# Editing an antibody Fv against a 50S ribosomal protein L29 domain protein

A glutamate near the end of a helix was the most distinctive residue of this site, presenting a negative charge right beside an exposed leucine. The target was a 50S ribosomal protein L29 domain protein, and the binder an antibody Fv. Every structure and binding effect here came from prediction, so each is a plausible estimate rather than a measurement.

Target sequence: MVRSLKMRDVKELEELLSSYRFLKVEINDLKLRELEEQINLKDEIKKRERKIARIDNAIKSLNHKERLVINERYLEGMGRQSWKLISKSLFLSRTRCYELKVSALNKLNKII

Starting Fv: VH: EVQLVESGGGLVQPGGSLRLSCAASGFTISKYAVSWVRQAPGKGLEWVSVIGRNGNTNYADSVKGRFTISRHNSKNTLYLQMNSLRAEDTAVYYCARFRSNSRVWGQGTTVTVSS VL: DIVMTQSPSFLSASVGDRVTITCRASQGVDRSFFAWYQQKPGKAPKLLIYAAFFLASGVPSRFSGSGSGTEFTLTISSLQPEDFATYYCQQITRRLLYTFGQGTKLEIK

Folding the sequences together gives this model.
Amino acid sequence: MVRSLKMRDVKELEELLSSYRFLKVEINDLKLRELEEQINLKDEIKKRERKIARIDNAIKSLNHKERLVINERYLEGMGRQSWKLISKSLFLSRTRCYELKVSALNKLNKII
Amino acid sequence: EVQLVESGGGLVQPGGSLRLSCAASGFTISKYAVSWVRQAPGKGLEWVSVIGRNGNTNYADSVKGRFTISRHNSKNTLYLQMNSLRAEDTAVYYCARFRSNSRVWGQGTTVTVSS
Amino acid sequence: DIVMTQSPSFLSASVGDRVTITCRASQGVDRSFFAWYQQKPGKAPKLLIYAAFFLASGVPSRFSGSGSGTEFTLTISSLQPEDFATYYCQQITRRLLYTFGQGTKLEIK
């Protein structure tokens, strides 16, 4: 199913991408809870694994520079790094980073 | 801030007993598996014991039958009762929570078993 | 019981070097319950890598982890002065049995 996103859905997309690292932490925590409490949390784990898989699959549609920008802006760390730091890390102008972000979010918006 | 603080270490003779405490703050200790880990002088880390959220316990073979892990939920505190102490039990004892990205260790308390 | 053996036990390296530390388990280990720790003298250990390859919060990207089954690797891509420490692998079994490797001491050359 191809999804068409509006301006309000872009904010939701950015929130989903920013949650990527926390989803990985939450999955590991849920697996350890299963071990510690001897309970079944597989549905909660799979729910989060599906979100990660959606992001991973959608990222395949991006070119190399788009992936680098999305990775630095949304997928790594505790949230968004500043555009100043990202542009320095990638050796790109701030304008170029913004163009890559917009192009990437438009592509991701159609698939997620 | 999540913290673990150990206390109760000291000098004890072989065959003696000692009780270590680990006060937890910033989280409810009974909601997590919490462990004791020790490190002899100049040596590596050795896991000692764990108490799970449901109260199940496990021990390293080297301490089984001599050490007892427990917790007091209203005091938010973990304990290690150490009996029949030997020279090889000499170590810094840490309490630790090994769950998720925010794993927490205390600062350690030193136990010396010597004549 | 599972024995975790690290190699090398001691490593001498220079700032800027690429460093690799291996941890071998005597039996297969669930990578979800495999971790790497860094310990500096007089300090408690610090988590570096959880689930065999995810960086813990605040850990620099020069650290990476890999492996599954019986062999796991910690790599430091460009050694920094603050990386001189002892490194430990750890695993947890479903019976709440915890095992550490014997440690790898990384020293400045």
């Amino acid at each position: 199913m191809v999804r068409s996103l509006k301006m309000r859905d872009v904010k939701e997309l950015e929130e989903l991408l920013s949650s990527y690292r926390f989803l990985k932490v939450e999955i590991n925590d849920l697996k350890l809870r299963e071990l510690e409490e001897q309970i079944n949390l597989k549905d909660e784990i799979k729910k989060r694994e599906r979100k990660i898989a959606r992001i991973d699959n959608a990222i395949k549609s991006l070119n190399h520079k788009e992936r680098l920008v999305i990775n630095e802006r949304y997928l790594e760390g505790m949230g968004r790094q500043s555009w100043k730091l990202i542009s320095k890390s990638l050796f790109l102008s701030r304008t170029r980073c913004y163009e890559l972000k917009v192009s990437a979010l438009n592509k991701l918006n159609k698939i997620i | 801030e999540v913290q673990l603080v150990e206390s109760g270490g000291g000098l004890v003779q072989p065959g003696g007993s000692l009780r270590l405490s680990c006060a937890a703050s910033g989280f409810t200790i009974s909601k997590y598996a919490v462990s004791w880990v020790r490190q002899a002088p100049g040596k590596g880390l050795e896991w000692v014991s764990v108490i799970g959220r449901n109260g199940n316990t496990n021990y390293a073979d080297s301490v089984k039958g001599r050490f007892t892990i427990s917790r007091h939920n209203s005091k938010n505190t973990l304990y290690l009762q150490m009996n029949s102490l030997r020279a090889e039990d000499t170590a810094v004892y840490y309490c630790a929570r090994f769950r998720s990205n925010s794993r927490v260790w205390g600062q350690g308390t030193t136990v010396t078993v010597s004549s | 019981d599972i024995v975790m053996t690290q190699s090398p036990s001691f490593l001498s390296a220079s700032v800027g070097d690429r460093v690799t530390i291996t941890c071998r388990a005597s039996q297969g280990v669930d990578r979800s319950f495999f971790a790497w720790y860094q310990q500096k003298p007089g300090k408690a250990p610090k988590l570096l890598i959880y689930a065999a390859f995810f960086l813990a919060s605040g850990v620099p990207s020069r650290f990476s982890g890999s492996g599954s089954g019986t062999e796991f690797t910690l790599t430091i891509s460009s050694l920094q002065p603050e990386d001189f420490a002892t490194y430990y692998c750890q695993q947890i079994t479903r019976r709440l049995l915890y095992t550490f490797g014997q440690g790898t001491k990384l020293e400045i050359k």

Numbering runs sequentially along each chain. Binder residues are marked VH or VL, and unmarked residues are the target's. The glutamate, Glu36, lay in a helical stretch from Lys24 to Glu37, followed by loop residues Gln38 and Ile39. Each round edited the baseline, the best design up to that point.

## Round 1: VH S100G and VL F34L

VH Ser100 in CDR-H3 grazed Val25 and Asp29, while VL Phe34 in CDR-L1 had no steady contact. The modelled interface improved, and the pair entered the baseline.

VH Gly100 made a backbone hydrogen bond to Asp29, and VL Leu34 stayed off the target. Elsewhere, hydrogen bonds to Glu36 and Lys31 and packing on Val25 were lost. Glycine may have let the loop settle against the helix, though neither edit was tested alone.

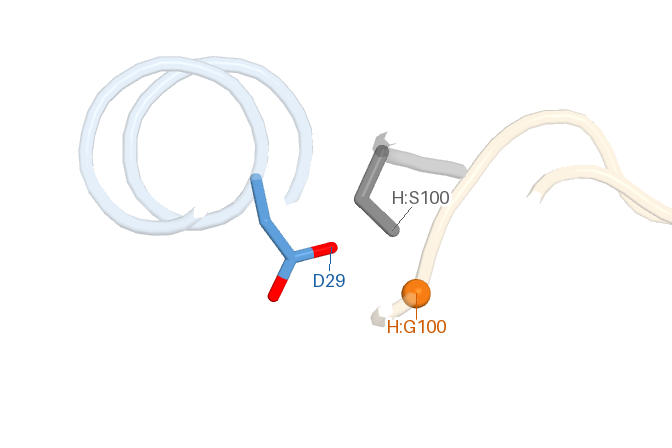
VH S100G near Asp29, with the old binder laid onto the new pose, the old side chain gray, the new one orange and target residues blue. These views use one predicted model apiece and draw its polar contacts as dashes; some don't hold up in repeat predictions, and the text doesn't count them.

## Round 2: VL S32A and VL R94Y

VL Ser32 in CDR-L1 hydrogen-bonded to Asn28 through its backbone, and VL Arg94 in CDR-L3 brushed Leu35. Predicted affinity fell, so both edits were dropped.

VL Ala32 kept the backbone bond and VL Tyr94 rested on Leu35. These contacts did not explain the decline.

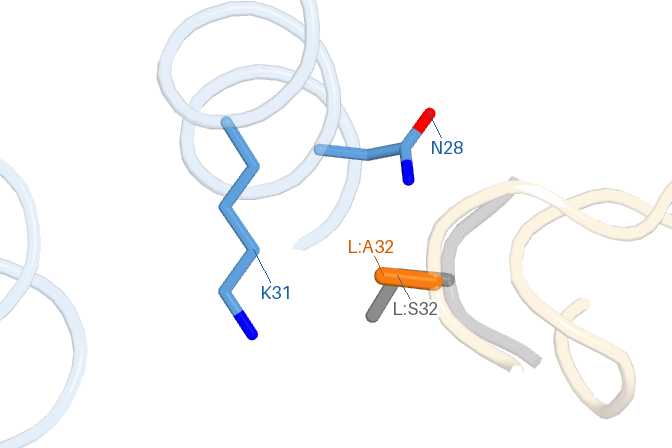
VL S32A beside Asn28 and Lys31.

## Round 3: VH G52P and VL S32T

VH Gly52 in CDR-H2 had no lasting contact, and VL Ser32 had its backbone bond to Asn28. Predicted affinity held about level, and the baseline stood.

The pose shifted. VH Pro52 lay against Glu37 and Gln38, while VL Thr32 traded the Asn28 bond for packing on Lys31. CDR-H3 gained polar contacts with Asp29 and Glu36, but VH Arg53 lost its salt bridge to Glu37. Gains and losses may have cancelled.

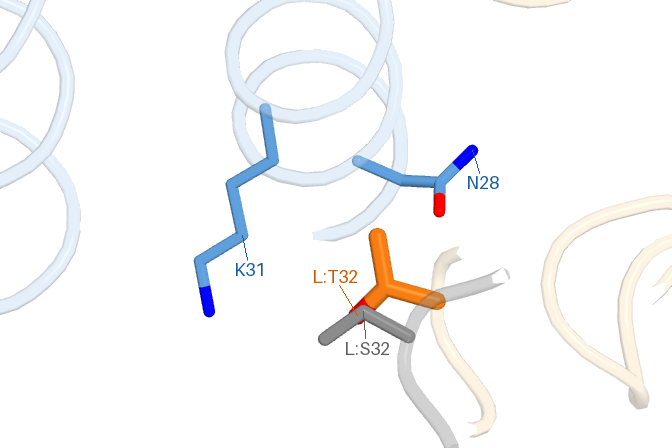
VL S32T with Asn28 and Lys31.

## Round 4: VL F33D and VL L55N

VL Phe33 in CDR-L1 covered Lys31, Leu32 and Leu35, and the backbone of VL Leu55 in CDR-L2 bonded to Arg21. The modelled interface deteriorated sharply, and the pair was discarded.

The variant could not be placed reliably. A charged aspartate against two leucines was the likelier cause, since burying a carboxylate is costly.

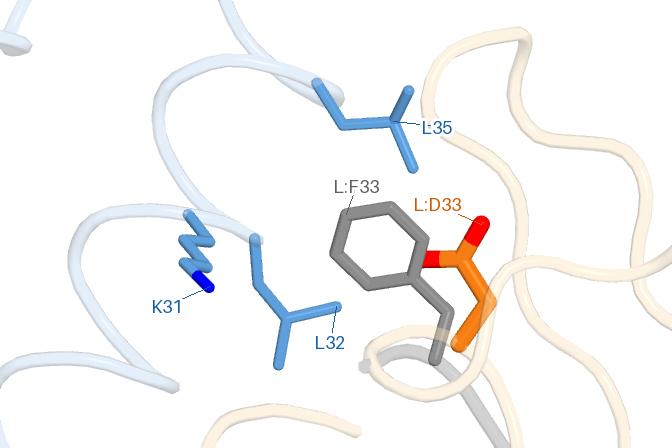
VL F33D laid onto the earlier pose, near Lys31, Leu32 and Leu35.

## Round 5: VH N101S and VL F54Y

VH Asn101 in CDR-H3 only skimmed Val25, and VL Phe54 in CDR-L2 leaned on Lys24. Predicted affinity rose, making this the new baseline.

Both replacements kept those contacts, and VL Ser32 regained a hydrogen bond to Lys31. That bond may have helped, but the edited positions showed no clear reason for the gain.

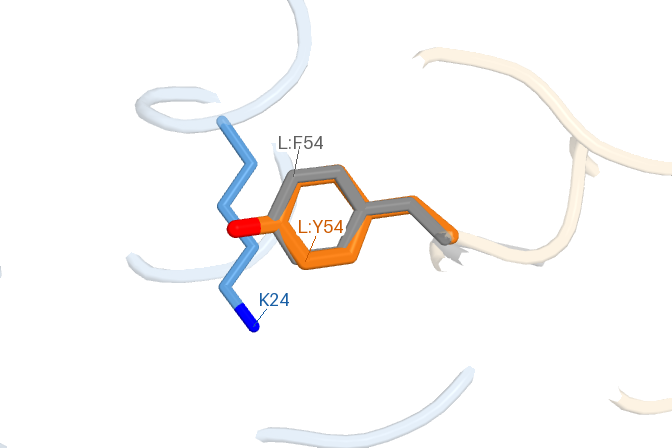
VL F54Y next to Lys24.

## Round 6: VH A33V and VH F98L

VH Ala33 in CDR-H1 sat against Glu36, and VH Phe98 in CDR-H3 lightly touched Leu32. A steep fall in predicted affinity ruled the pair out.

No dependable pose emerged. Branched valine may have crowded Glu36, or losing the ring may have left CDR-H3 unsupported.

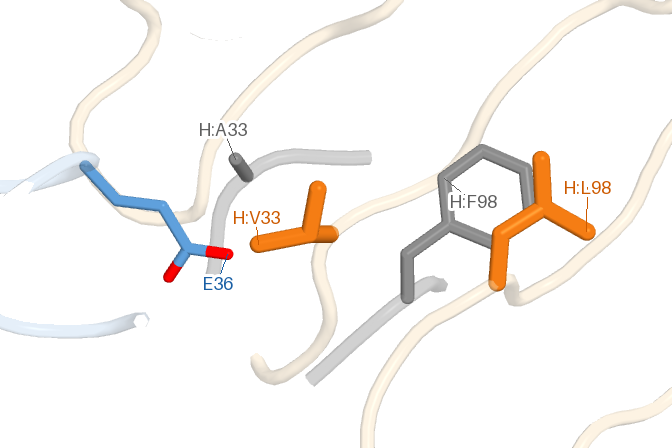
VH A33V and VH F98L, with Glu36.

## Round 7: VH G52P and VH F98Y

VH Gly52 still lacked a steady contact, and VH Phe98 just reached Leu32. The modelled interface improved, and both edits were carried forward.

In a shifted pose, VH Pro52 packed on Glu37 and Gln38, and VH Tyr98 on Glu36. VH Arg53 gained a backbone-to-backbone bond with Glu37 and contact with Ile39, while VH Arg99 gave up its salt bridge to Asp29. Proline may have braced CDR-H2 against the helix end, and tyrosine's polar tip plausibly suited the acidic surroundings. Proline had brought no net gain in round 3, so its partner edit or background probably mattered.

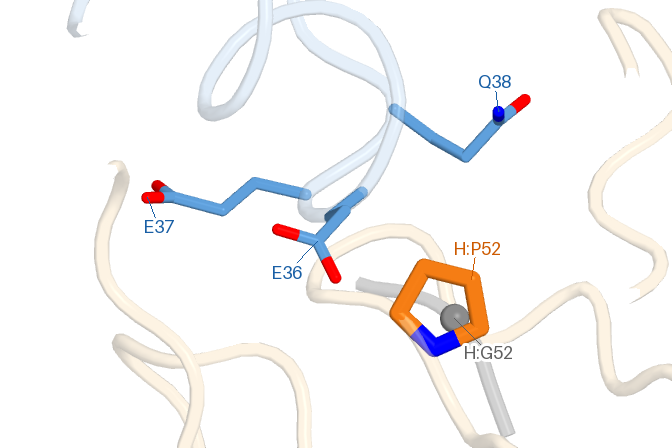
VH G52P near Glu36, Glu37 and Gln38, with the old binder laid onto the new pose.

## Round 8: VL R94S and VL L96V

In CDR-L3, VL Arg94 grazed Leu35, and VL Leu96 nestled against Leu35 and Gln38. Predicted affinity fell a long way, and neither edit was kept.

VL Ser94 made only glancing contacts, and VL Val96 met Glu36 instead of the former partners. The shorter valine probably left Leu35 less well covered.

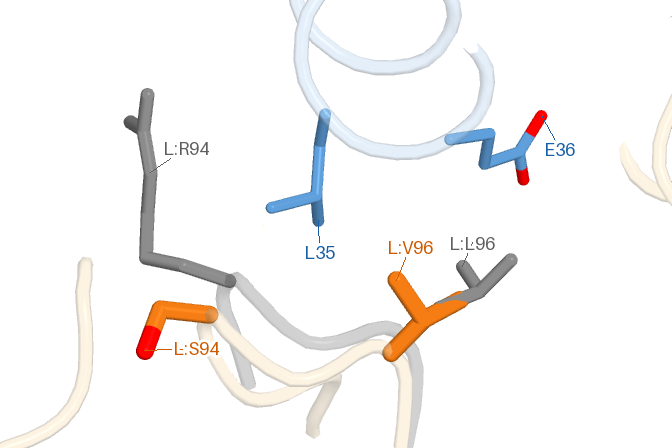
VL L96V and VL R94S near Leu35 and Glu36, with the old binder laid onto the new pose.

## Round 9: VL S32T and VL T93S

VL Ser32 now only brushed Asn28, Lys31 and Leu32, and VL Thr93 in CDR-L3 brushed Leu35. The modelled interface deteriorated, leaving the baseline in place.

VL Thr32 pressed on Lys31, VL Ser93 stayed peripheral, and VH Gly100 gained a backbone bond to Glu36. However, VL Phe33 lost Lys31, VL Tyr50 lost Asn28, and VL Tyr98 lost its hydrogen bond to Glu36. Threonine's added methyl may have nudged its aromatic neighbours aside.

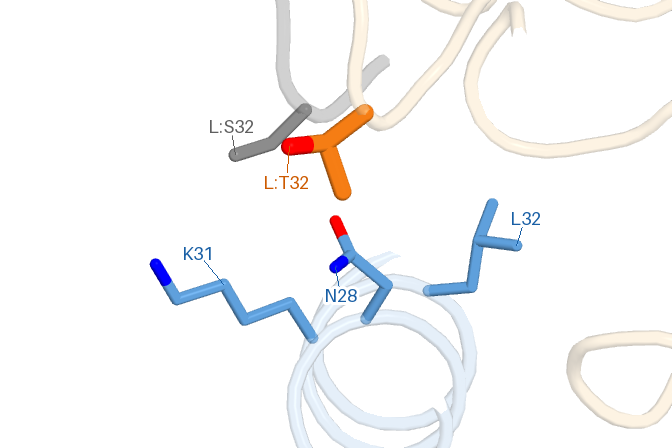
VL S32T among Asn28, Lys31 and Leu32.

## Round 10: VH R99G and VL L96I

VH Arg99 in CDR-H3 formed a salt bridge with Glu37 and lay along Arg33 despite their like charges. VL Leu96 contacted Leu35 and Gln38. Predicted affinity fell, and the edits were set aside.

VL Ile96 kept both partners, but VH Gly99 hardly reached the helix, and VL Tyr98 stopped packing on Glu36. The lost salt bridge and packing probably outweighed any relief from repulsion.

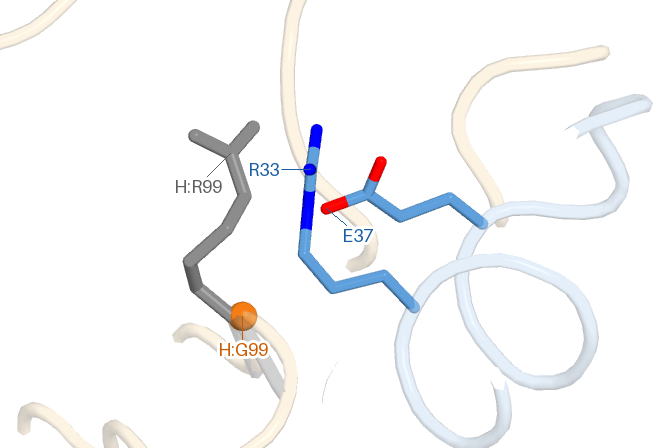
VH R99G with Arg33 and Glu37.

## Round 11: VH Y98Q and VH R103D

Both CDR-H3 residues engaged Glu36, VH Tyr98 by packing and VH Arg103 by a salt bridge. The modelled interface deteriorated severely, so the baseline remained.

The prediction gave no trustworthy placement. Aspartate would be expected to repel Glu36, and losing the ring may have added to the damage.

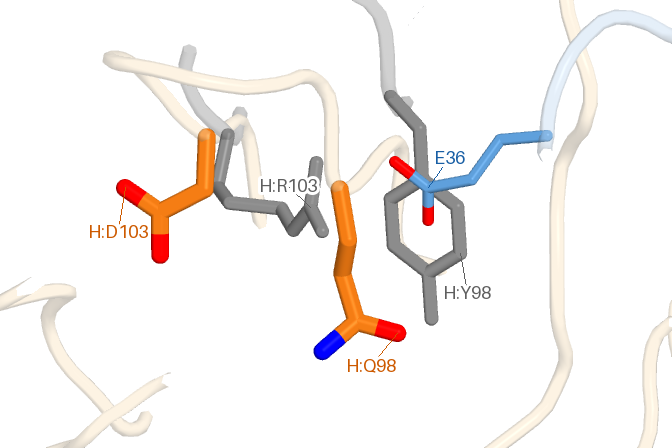
VH Y98Q and VH R103D laid onto the earlier pose, beside Glu36.

## Round 12: VH K31E and VL Y54F

VH Lys31 in CDR-H1 skimmed Glu37, and VL Tyr54 spanned Lys24, Val25 and Asn28. Predicted affinity barely moved, and the pair was not adopted.

Both new residues kept the old contacts. VH position 31 seemed too peripheral for its charge to matter, and the ring at VL position 54 apparently sufficed without a hydroxyl.

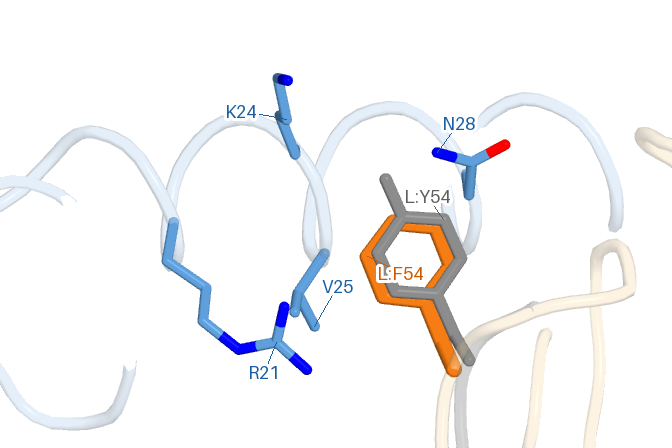
VL Y54F with Arg21, Lys24, Val25 and Asn28.

## Round 13: VH G100L and VL T93N

VH Gly100 lay in light contact with Asp29, Leu32, Arg33, Glu36 and Glu37, and VL Thr93 grazed Leu35. There was a large fall in predicted affinity, and both edits were rejected.

VH Leu100 made a backbone bond to Asp29 and VL Asn93 still grazed Leu35, but the pose moved. VH Ala33 and VH Pro52 came off Glu37, and VH Arg53 lost its backbone bond there. Leucine's bulk may have levered VH away from the helix end.

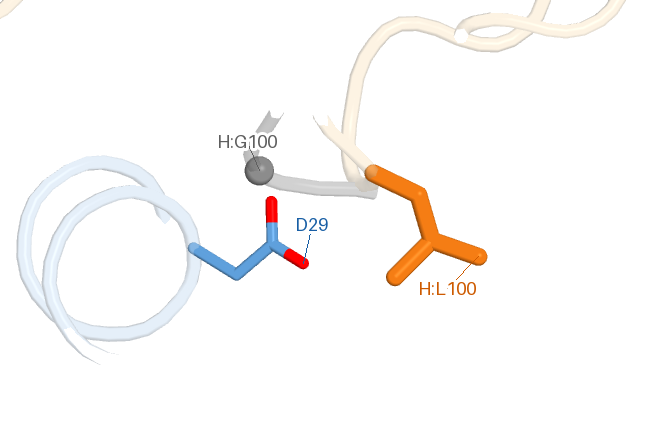
VH G100L near Asp29, with the old binder laid onto the new pose.

## Round 14: VH K31L and VL R94S

VH Lys31 and VL Arg94 sat at the fringes, brushing Glu37 and Leu35 respectively. The modelled interface was essentially unchanged, as was the baseline.

The replacements made the same faint contacts. Since VL R94S was tolerated here, VL L96V became the stronger suspect for round 8.

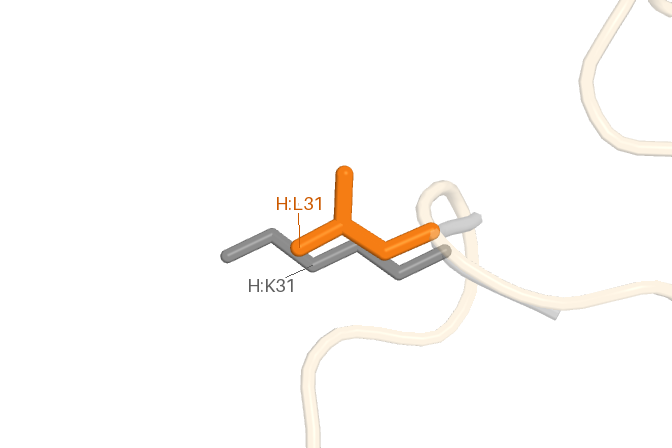
VH K31L, with no target residue close enough to draw.

## Round 15: VH N54T and VH R99L

VH Asn54 in CDR-H2 rested on Gln38, and VH Arg99 lay against Arg33 and paired with Glu37. Predicted affinity fell heavily, and the variant was abandoned.

Its pose could not be established. Leucine, like glycine in round 10, could not supply the salt bridge, although the threonine may also have contributed.

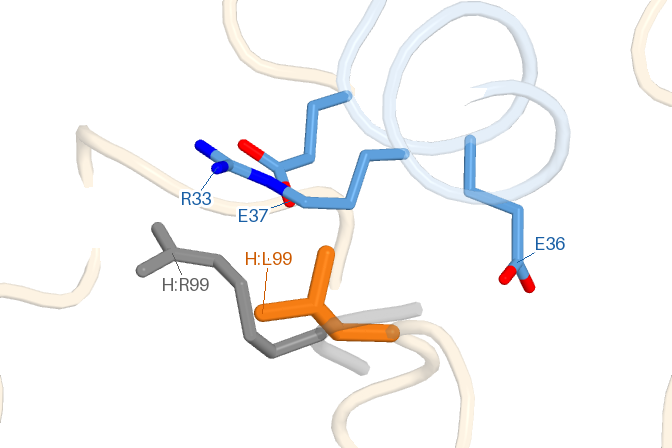
VH R99L laid onto the earlier pose, near Arg33, Glu36 and Glu37.

## Round 16: VH Y98H and VL Y54F

VH Tyr98 packed against Glu36, and VL Tyr54 against Lys24, Val25 and Asn28. Predicted affinity stayed about the same, so the baseline was retained.

VH His98 preserved the packing and added a hydrogen bond to Glu36, while VL Phe54 again matched tyrosine's contacts. Either polar ring appeared to suit the glutamate.

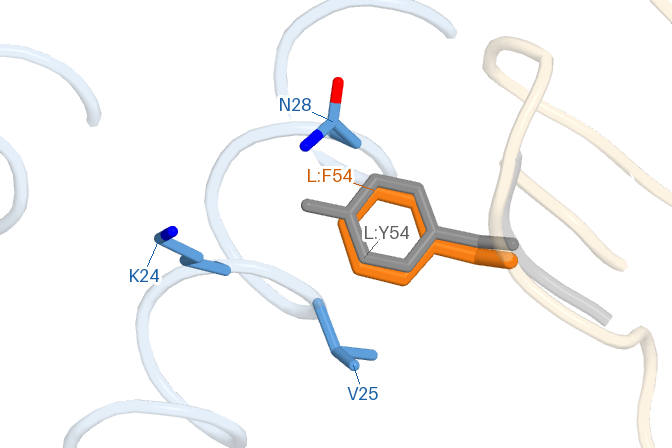
VL Y54F beside Lys24, Val25 and Asn28.

## The resulting design

The best design came from round 7 and carried VH G52P, F98Y, S100G and N101S with VL F34L and F54Y. Its modelled interface was greatly improved over the start, though predicted with only moderate confidence.

Final Fv: VH: EVQLVESGGGLVQPGGSLRLSCAASGFTISKYAVSWVRQAPGKGLEWVSVIPRNGNTNYADSVKGRFTISRHNSKNTLYLQMNSLRAEDTAVYYCARYRGSSRVWGQGTTVTVSS VL: DIVMTQSPSFLSASVGDRVTITCRASQGVDRSFLAWYQQKPGKAPKLLIYAAFYLASGVPSRFSGSGSGTEFTLTISSLQPEDFATYYCQQITRRLLYTFGQGTKLEIK

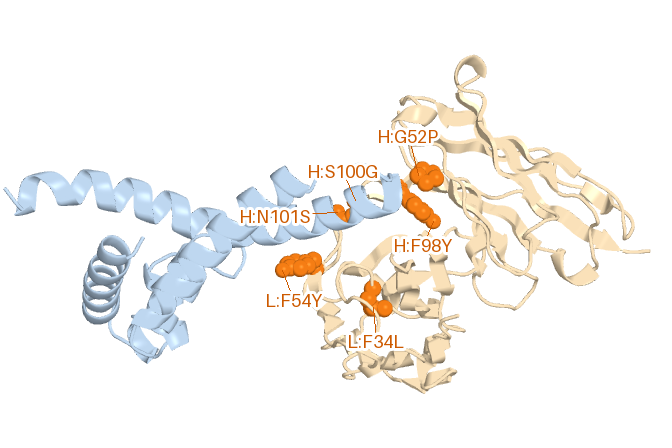
The whole final complex, with the target pale blue, the binder pale orange and side chains that differ from the start as orange spheres.

## What the target wanted

With all edits made in pairs, these preferences remained inferences. Around Glu36 and Glu37, the predictions favored positive charge and polar rings. VH Arg103 paired with Glu36, which also met VL Tyr98 and a tyrosine or histidine at VH position 98. VH Arg53 and VH Arg99 paired with Glu37, and VH Pro52 fitted against the helix end.

Along Leu32 and Leu35, they favored substantial hydrophobic side chains, namely VL Phe33 and VL Leu96. Near Lys24 and Asn28, either phenylalanine or tyrosine served at VL position 54. Small residues suited close approaches: VH Ala33, VH Gly100, VL Ser32 and VH Ser101, which hydrogen-bonded to Asp29. VH position 31 tolerated varied chemistry, and VL position 94 accepted serine.

The predictions argued against acids facing Glu36 or the leucines, removing VH Arg99, shortening VL Leu96, and adding bulk at VH positions 33 or 100.